# Recognition of a BolA family protein by a helical minibinder

The target was a BolA family transcriptional regulator from Alphaproteobacteria. Its binding site joined a helical surface to a neighbouring loop and strand, and the binder was a miniprotein of 86 residues.

Target sequence: MNRKAKITNILNENLDLYRCYVSDVSESHKGHSGYVKGEETHFEVFIISNDFENKNRLERHKMVNNFLKNEFLGSLHSITYKLMTVSESKKN

Starting binder: NATDEEIDEFLDAGQHPSKESLEKMLKLAKKIPDEEFWDLIEFIIEVGVEKHGEKVLEAFADLAEKKVGPKGREKFDELAKKVLSQ

Backbone model:
């Protein structure tokens, strides 16, 4: 199972997901810190979930990072997060 | 005060410190009250050292000194010691 699929499964197991987008953006970081050719090293993660209700942005980052902490072993370098409630996702 | 989106940007930048990301973090940190800043830094120490080892601590200590002054570096050192002893 590739890292994108592992991340997606972990998030689905731990959160009530309204939406979840996991994007491997490693090739856009070629030549930057942590990039390893042929590895899934950089991700963007967009989650919409009411599990984030009443949590500030630091609390949301801590929560999600805790679910994914074991995935940072090896070549996973970074995840950029966008973590919103359903209500927040409908504001523009 | 920093917006929620600016807090996200600060936390994201702290995952992979570079000259560019540290400059961005400092600009954002100037919008963040010291009390909130220390909460963010505590998390960044934990995540940053886990991913990159203790070598990243000097960059974050320098950030704290630039935001808060010499007492900021002192508090950073105390906080890092606390976080890493747990």
């Amino acid at each position: 199972m590739n890292r994108k699929a592992k991340i997606t499964n972990i998030l689905n197991e731990n959160l009530d997901l309204y939406r979840c987008y996991v994007s491997d953006v490693s090739e856009s970081h070629k030549g930057h810190s942590g990039y390893v050719k042929g590895e899934e090293t950089h991700f963007e993660v967009f989650i919409i979930s009411n599990d984030f209700e009443n949590k500030n942005r630091l609390e949301r980052h801590k929560m999600v990072n805790n679910f994914l902490k074991n995935e940072f072993l090896g070549s996973l370098h970074s995840i950029t997060y966008k973590l919103m409630t359903v209500s927040e996702s409908k504001k523009n | 005060n920093a917006t929620d989106e600016e807090i996200d940007e600060f936390l994201d930048a702290g995952q992979h410190p570079s000259k560019e990301s540290l400059e961005k973090m400092l600009k954002l940190a100037k919008k963040i009250p010291d009390e909130e800043f220390w909460d963010l830094i505590e998390f960044i120490i934990e995540v940053g050292v886990e991913k990159h080892g203790e070598k990243v601590l000097e960059a974050f200590a320098d950030l704290a000194e630039k935001k808060v002054g010499p007492k900021g570096r002192e508090k950073f050192d105390e906080l890092a010691k606390k976080v890493l002893s747990q």

The target's helical surface presented R57, L58, H61, K62, N65, K69 and F72, while L76 and H77 lay in the loop and S78 to Y81 in the strand. All structures and binding outcomes described here were computational estimates, and none was measured. Each variant was built on the running best, initially the starting binder, and compared with it.

## The edges of helices 1 and 3

The first variant combined D4Q and Q15F in binder helix 1 and was expected to hurt binding severely. D4 had rested against target R57, and Q15 had made a hydrogen bond to the backbone of target I79. Glutamine removed a negative charge beside the arginine, and a phenyl ring could not supply the hydrogen bond. Either might explain why no reliable binding pose emerged.

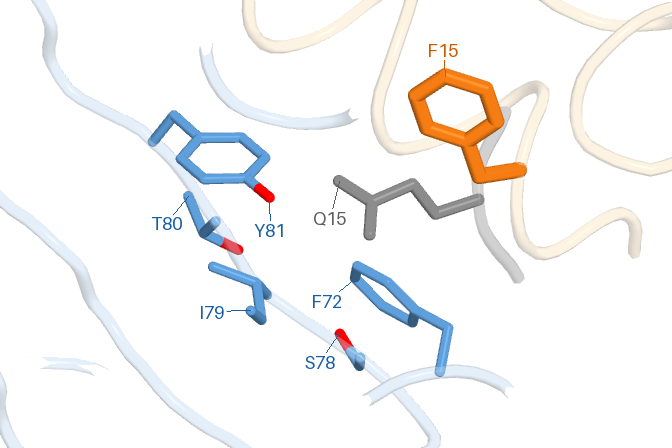
Binder Q15F is shown near target F72 and S78 to Y81, with the old side chain gray, the new one orange and target residues blue. Dashes in these pictures mark polar contacts in a single prediction; a bond that most other predictions lack is treated as absent in the text.

D39F with H52R, both in binder helix 3, was expected to hurt badly. D39 had only grazed target L58, as H52 had target H77, yet the variant could not be placed with confidence. Such slight contacts did not explain so large a loss.

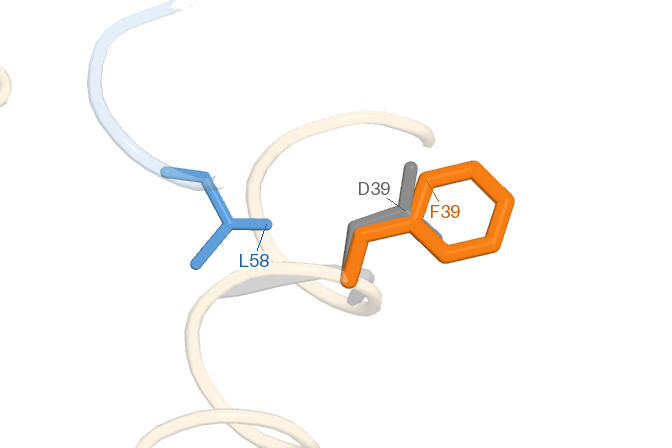
Binder D39F is shown beside target L58, overlaid on the earlier pose.

On its own, D39V was also expected to do great harm, and it left the pose uncertain. Valine might have seemed a natural partner for target L58, but both variants with a hydrophobic residue here fared poorly. The aspartate may have served the binder's own polar surface or charge balance.

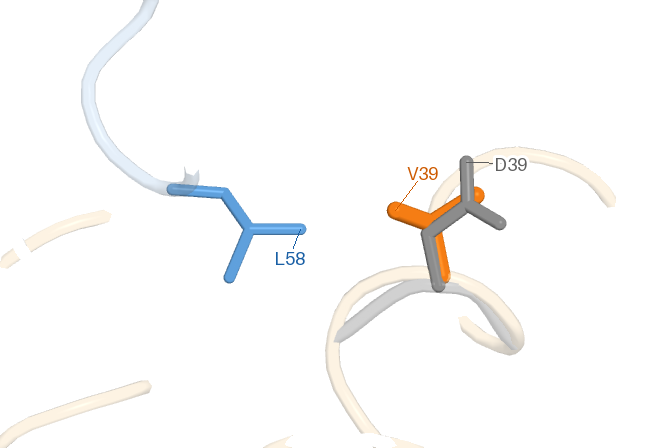
Binder D39V is overlaid on the earlier pose next to target L58.

Pairing D4R with Q15D was expected to hurt substantially. Arginine put a positive charge where D4 had met target R57, while aspartate shortened the side chain that had reached the backbone of target I79 and removed its hydrogen bond donor. With no dependable complex to inspect, both remained only possible causes.

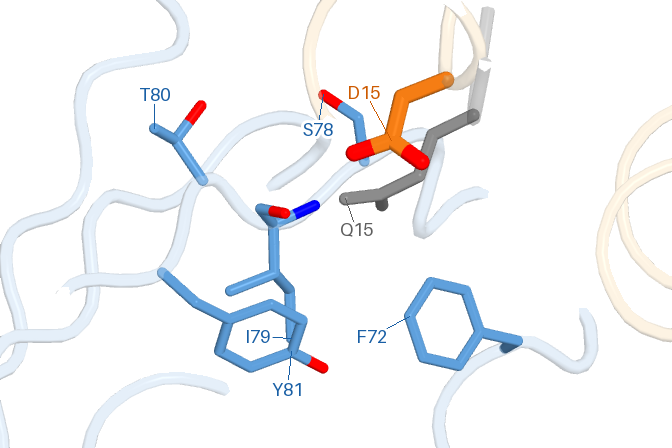
Binder Q15D is laid onto the earlier pose near target F72 and S78 to Y81.

## The patch around target L58 and its surroundings

L11K in helix 1 and H16R in the following loop were together expected to hurt greatly. Binder L11 had lain against target L58 and H61, and H16 against target H77 and S78. Both gave way to long, positively charged side chains, probably awkward at an already basic site, and no convincing pose remained.

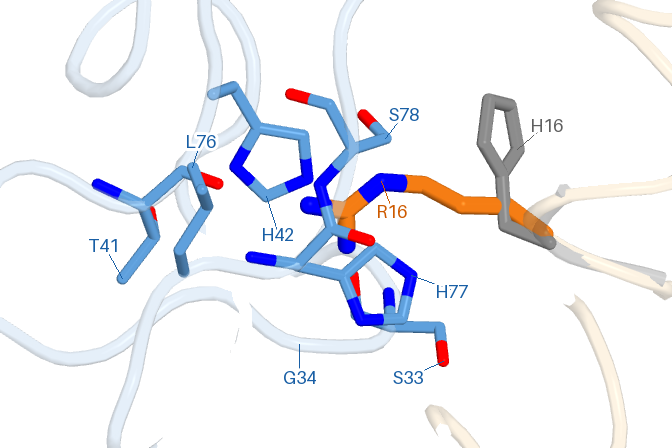
Binder H16R is overlaid on the earlier pose among target residues including S33, H42, H77 and S78.

In helix 3, F43L with E50D was expected to hurt markedly. The ring of binder F43 had spread across target L58, H61, K62 and N65, whereas E50 had scarcely reached target K69. Loss of the ring seemed the likelier reason that the complex became uncertain, although this pair could not separate the effects.

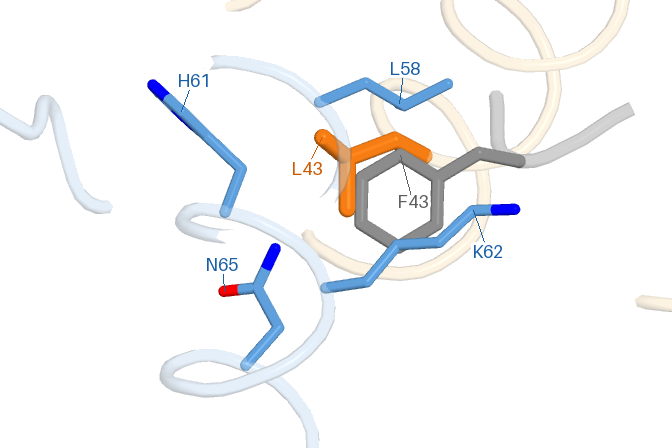
Binder F43L is shown with target L58, H61, K62 and N65.

V47L, a turn beyond F43, was expected neither to help nor to hurt. The longer leucine turned a glancing contact with target N65 into closer packing, and binder Q15 settled against target S78. Extra contact with these polar residues brought no evident advantage, and the replacement was not kept.

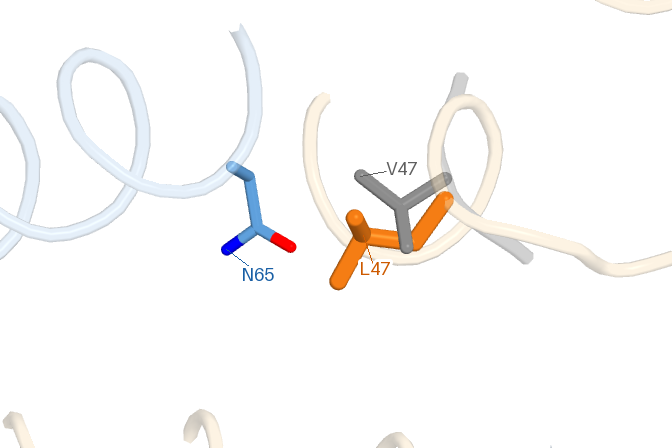
Binder V47L is shown beside target N65.

The combination of F43K and E50D was expected to hurt severely. Lysine exchanged the broad aromatic face for a flexible chain with a positive charge near target K62, and the acid near target K69 was again shortened. No trustworthy pose was found, so lost packing and charge repulsion could only be inferred.

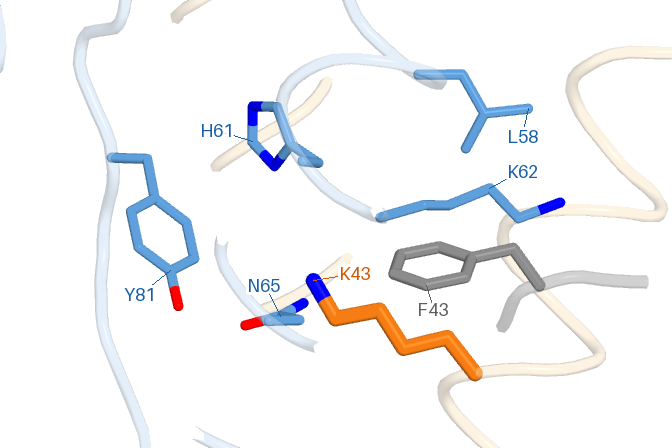
Binder F43K is shown with target L58, H61, K62, N65 and Y81.

Tested singly, L11K was expected to hurt greatly, showing that it did not need H16R to unsettle the complex. Leucine had offered a nonpolar surface to target L58 and H61. A lysine there would probably have had to shed water from its charged tip, with target R57 close by.

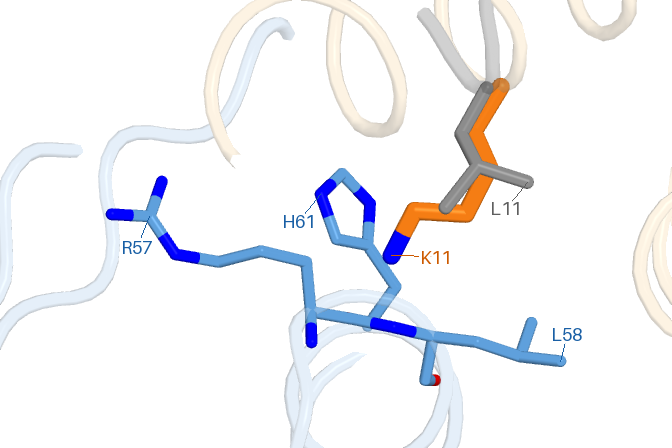
Binder L11K is laid onto the earlier pose beside target R57, L58 and H61.

## Across the target's strand and helical face

Q15M with H16N was expected to leave binding about the same. Binder M15 gave up the hydrogen bond to the backbone of target I79 and leaned on target Y81. Binder N16 lost the histidine's packing against target H77, but stayed against S78 and formed hydrogen bonds to it and to the I79 backbone. Gains and losses may have cancelled, and the starting binder remained the running best.

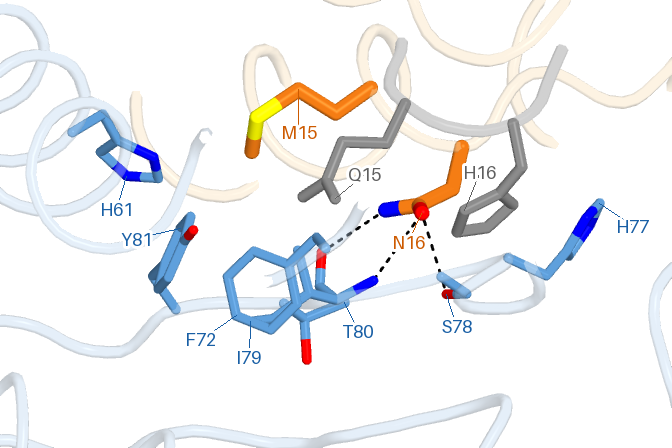
Binder H16N and Q15M are shown with target H61, F72 and H77 to Y81.

Together, D4E and V47N were expected to hurt badly. Binder E4 kept the contact with target R57 and added a salt bridge, while N47 made a hydrogen bond to target N65, which valine had only brushed. However, the longer acid also came near the like charge of target E88. That repulsion, or the cost of partly burying an amide at position 47, may have outweighed the new bonds.

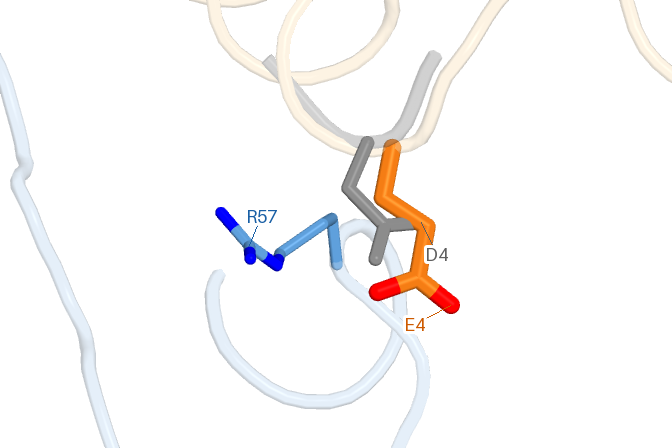
Binder D4E is shown beside target R57.

F43L alone was expected to do great harm. Even with E50 intact, the binder had no reliable placement. Leucine preserved hydrophobic character, so the surface formed by target L58, H61, K62 and N65 apparently called for the size or flatness of the ring as well.

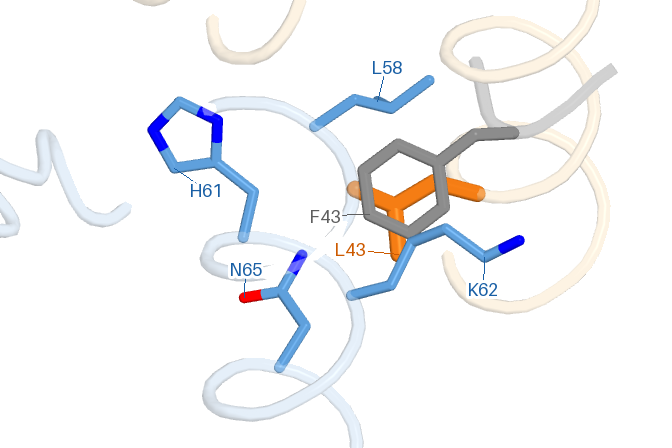
Target L58, H61, K62 and N65 are drawn around binder F43L.

D8Q and Q15Y, made together in helix 1, were expected to hurt severely. Binder D8 had lain against target R57, forming a salt bridge with it and a hydrogen bond with target H61. Neutral glutamine could not preserve the ion pair, and tyrosine brought a bulky ring to where Q15 had met the target strand. The pose became uncertain, and neither replacement could be singled out.

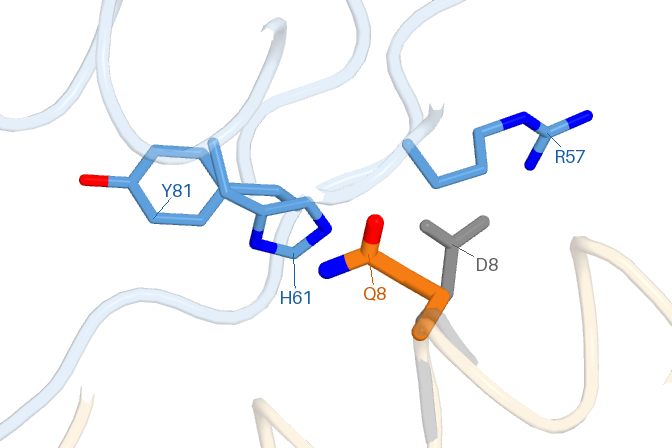
Binder D8Q is overlaid on the earlier pose with target R57, H61 and Y81.

The single replacement L40K in helix 3 was expected to hurt substantially. Binder L40 had joined L11 and F43 in covering target L58, and with lysine no credible complex was obtained. As at position 11, a charge seemed poorly suited to this nonpolar cluster.

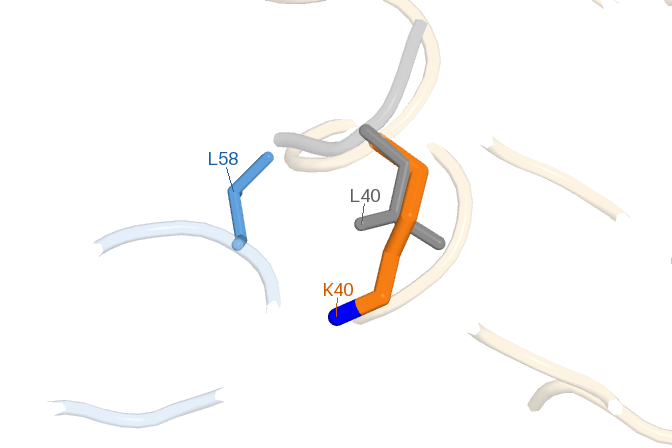
Binder L40K is shown next to target L58.

## Helix 1 between target R57 and the strand

D12N was expected to help, and this variant became the running best. Like the aspartate, binder N12 sat against target T80 and made a hydrogen bond to the backbone of target Y81. A neutral amide, able both to donate and to accept hydrogen bonds, may have suited the strand backbone better than a charge did.

Elsewhere, binder E5 lost its salt bridge to target R57, Q15 its hydrogen bond to target I79, and H16 its packing against target S78. The contacts alone therefore did not account for the predicted gain.

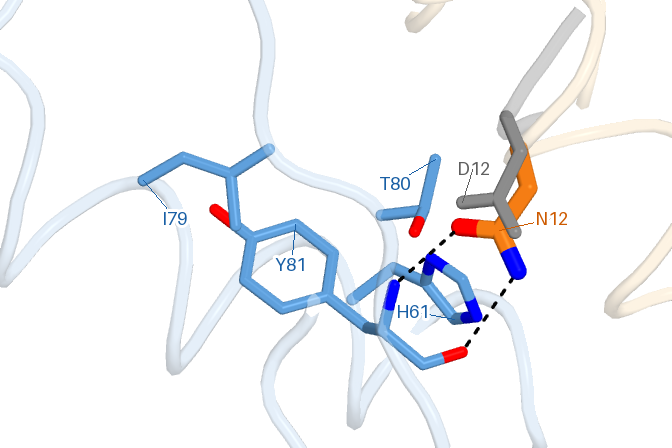
Binder D12N is shown with target H61, I79, T80 and Y81.

On this new background, D8I with Q15R was expected to hurt greatly. Isoleucine could replace neither the salt bridge to target R57 nor the hydrogen bond to target H61. Binder Q15 had by then only skimmed target N65, S78, I79 and Y81, though arginine added bulk and charge there. Both variants lacking D8 gave no dependable pose, but both also altered Q15, so the aspartate's importance remained an inference.

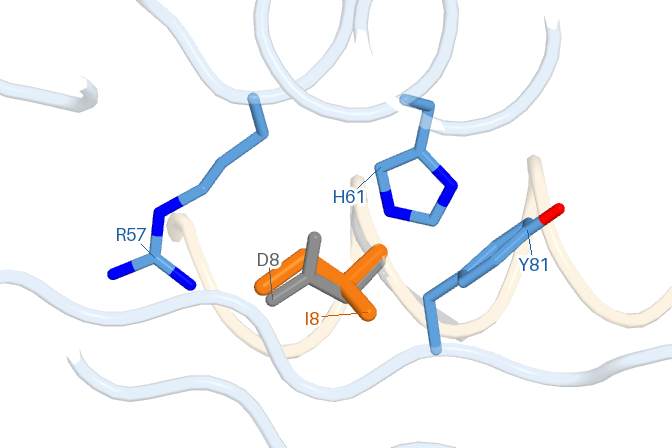
Binder D8I is laid onto the earlier pose near target R57, H61 and Y81.

N12I was expected to hurt, so the asparagine stayed. Binder I12 lay against target H61 as well as T80, but lost the hydrogen bond to the Y81 backbone. Binder H16 also regained contact with target S78 while losing its packing against target S33 and its hydrogen bond to target H77. Removing the charge at position 12 was apparently not enough without a side chain that could bond to the strand.

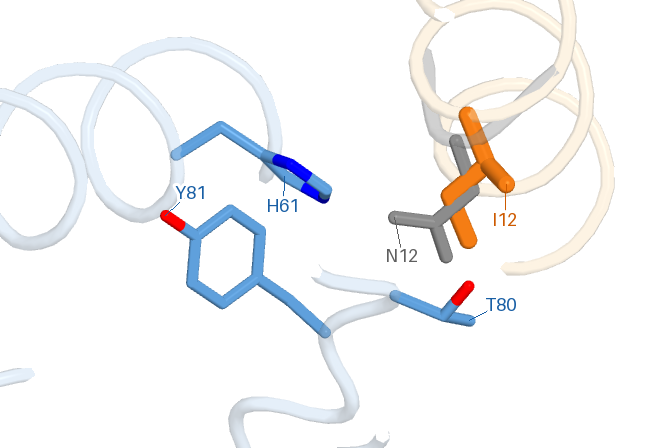
Binder N12I is shown with target H61, T80 and Y81.

## The region of target F72 and H77

H16N in the binder loop and K51M in helix 3 were jointly expected to help, and both entered the running best. N16 exchanged the histidine's contacts with target S33 and H77 for packing against S78 and hydrogen bonds to S78 and the I79 backbone. M51 retained the lysine's contact with target F72 and also reached I79, plausibly a better setting for an uncharged side chain. Binder Q15 gained a hydrogen bond to target N65.

Neither replacement was tested alone. H16N had made the same strand contacts alongside Q15M without a net gain, so the credit could be given only to the pair on this background.

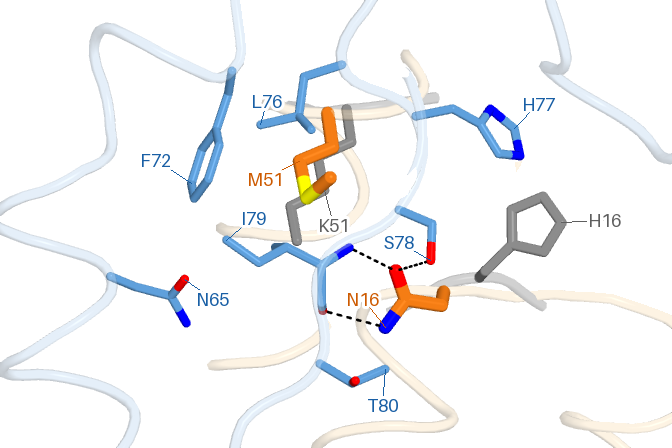
Binder K51M and H16N are shown with target N65, F72 and L76 to T80.

H52T in helix 3 was expected to hurt and was not retained. In the running best, binder H52 rested against target H77, which the smaller threonine hardly reached. The hydrogen bond from binder Q15 to target N65 also disappeared. The histidine's reach may have helped to seat this end of the interface.

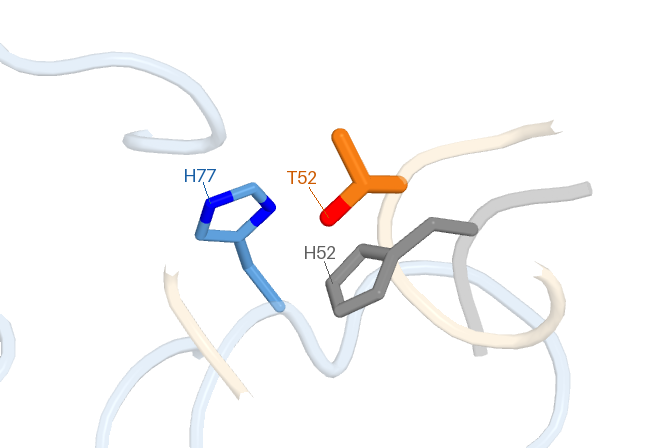
Binder H52T is shown beside target H77.

## The interface as a whole

The best design overall carried D12N, H16N and K51M, which together were expected to help binding greatly relative to the start.

Final binder: NATDEEIDEFLNAGQNPSKESLEKMLKLAKKIPDEEFWDLIEFIIEVGVEMHGEKVLEAFADLAEKKVGPKGREKFDELAKKVLSQ

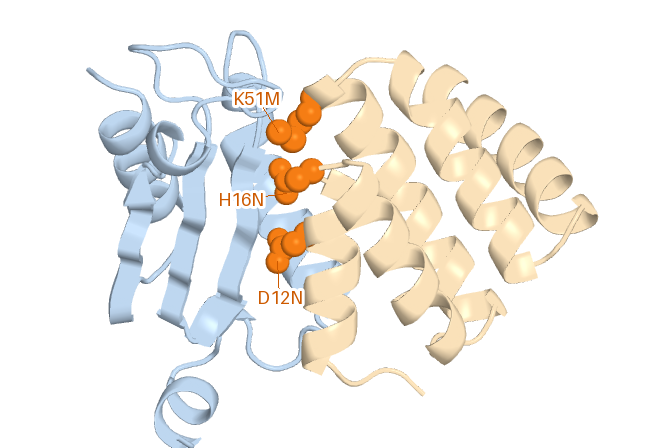
The whole final complex is shown with the target pale blue, the binder pale orange and the side chains that differ from the start as orange spheres.

On the target's helical face, the predictions favored a nonpolar cluster around L58, made of leucines at binder positions 11 and 40 and phenylalanine at 43. Beside it, they favored keeping binder D4, I7 and D8 against target R57, with D8 providing the salt bridge, although I7 was never varied and the aspartates were changed only alongside other residues.

Along the target strand, they favored neutral amides at binder positions 12 and 16 that could bond to the backbone. These were accompanied by methionine at 51 against target F72 and I79, histidine at 52 against target H77, glutamate at 50 against target F72, and glutamine at 15 bonded to target N65.

The predictions disfavored lysine in the nonpolar cluster, smaller side chains in place of the rings at binder positions 43 and 52, and hydrophobic replacements at 12 and 39. Added contacts alone were a poor guide: the favored designs kept the nonpolar cluster intact and met the target's strand with uncharged hydrogen bonding groups.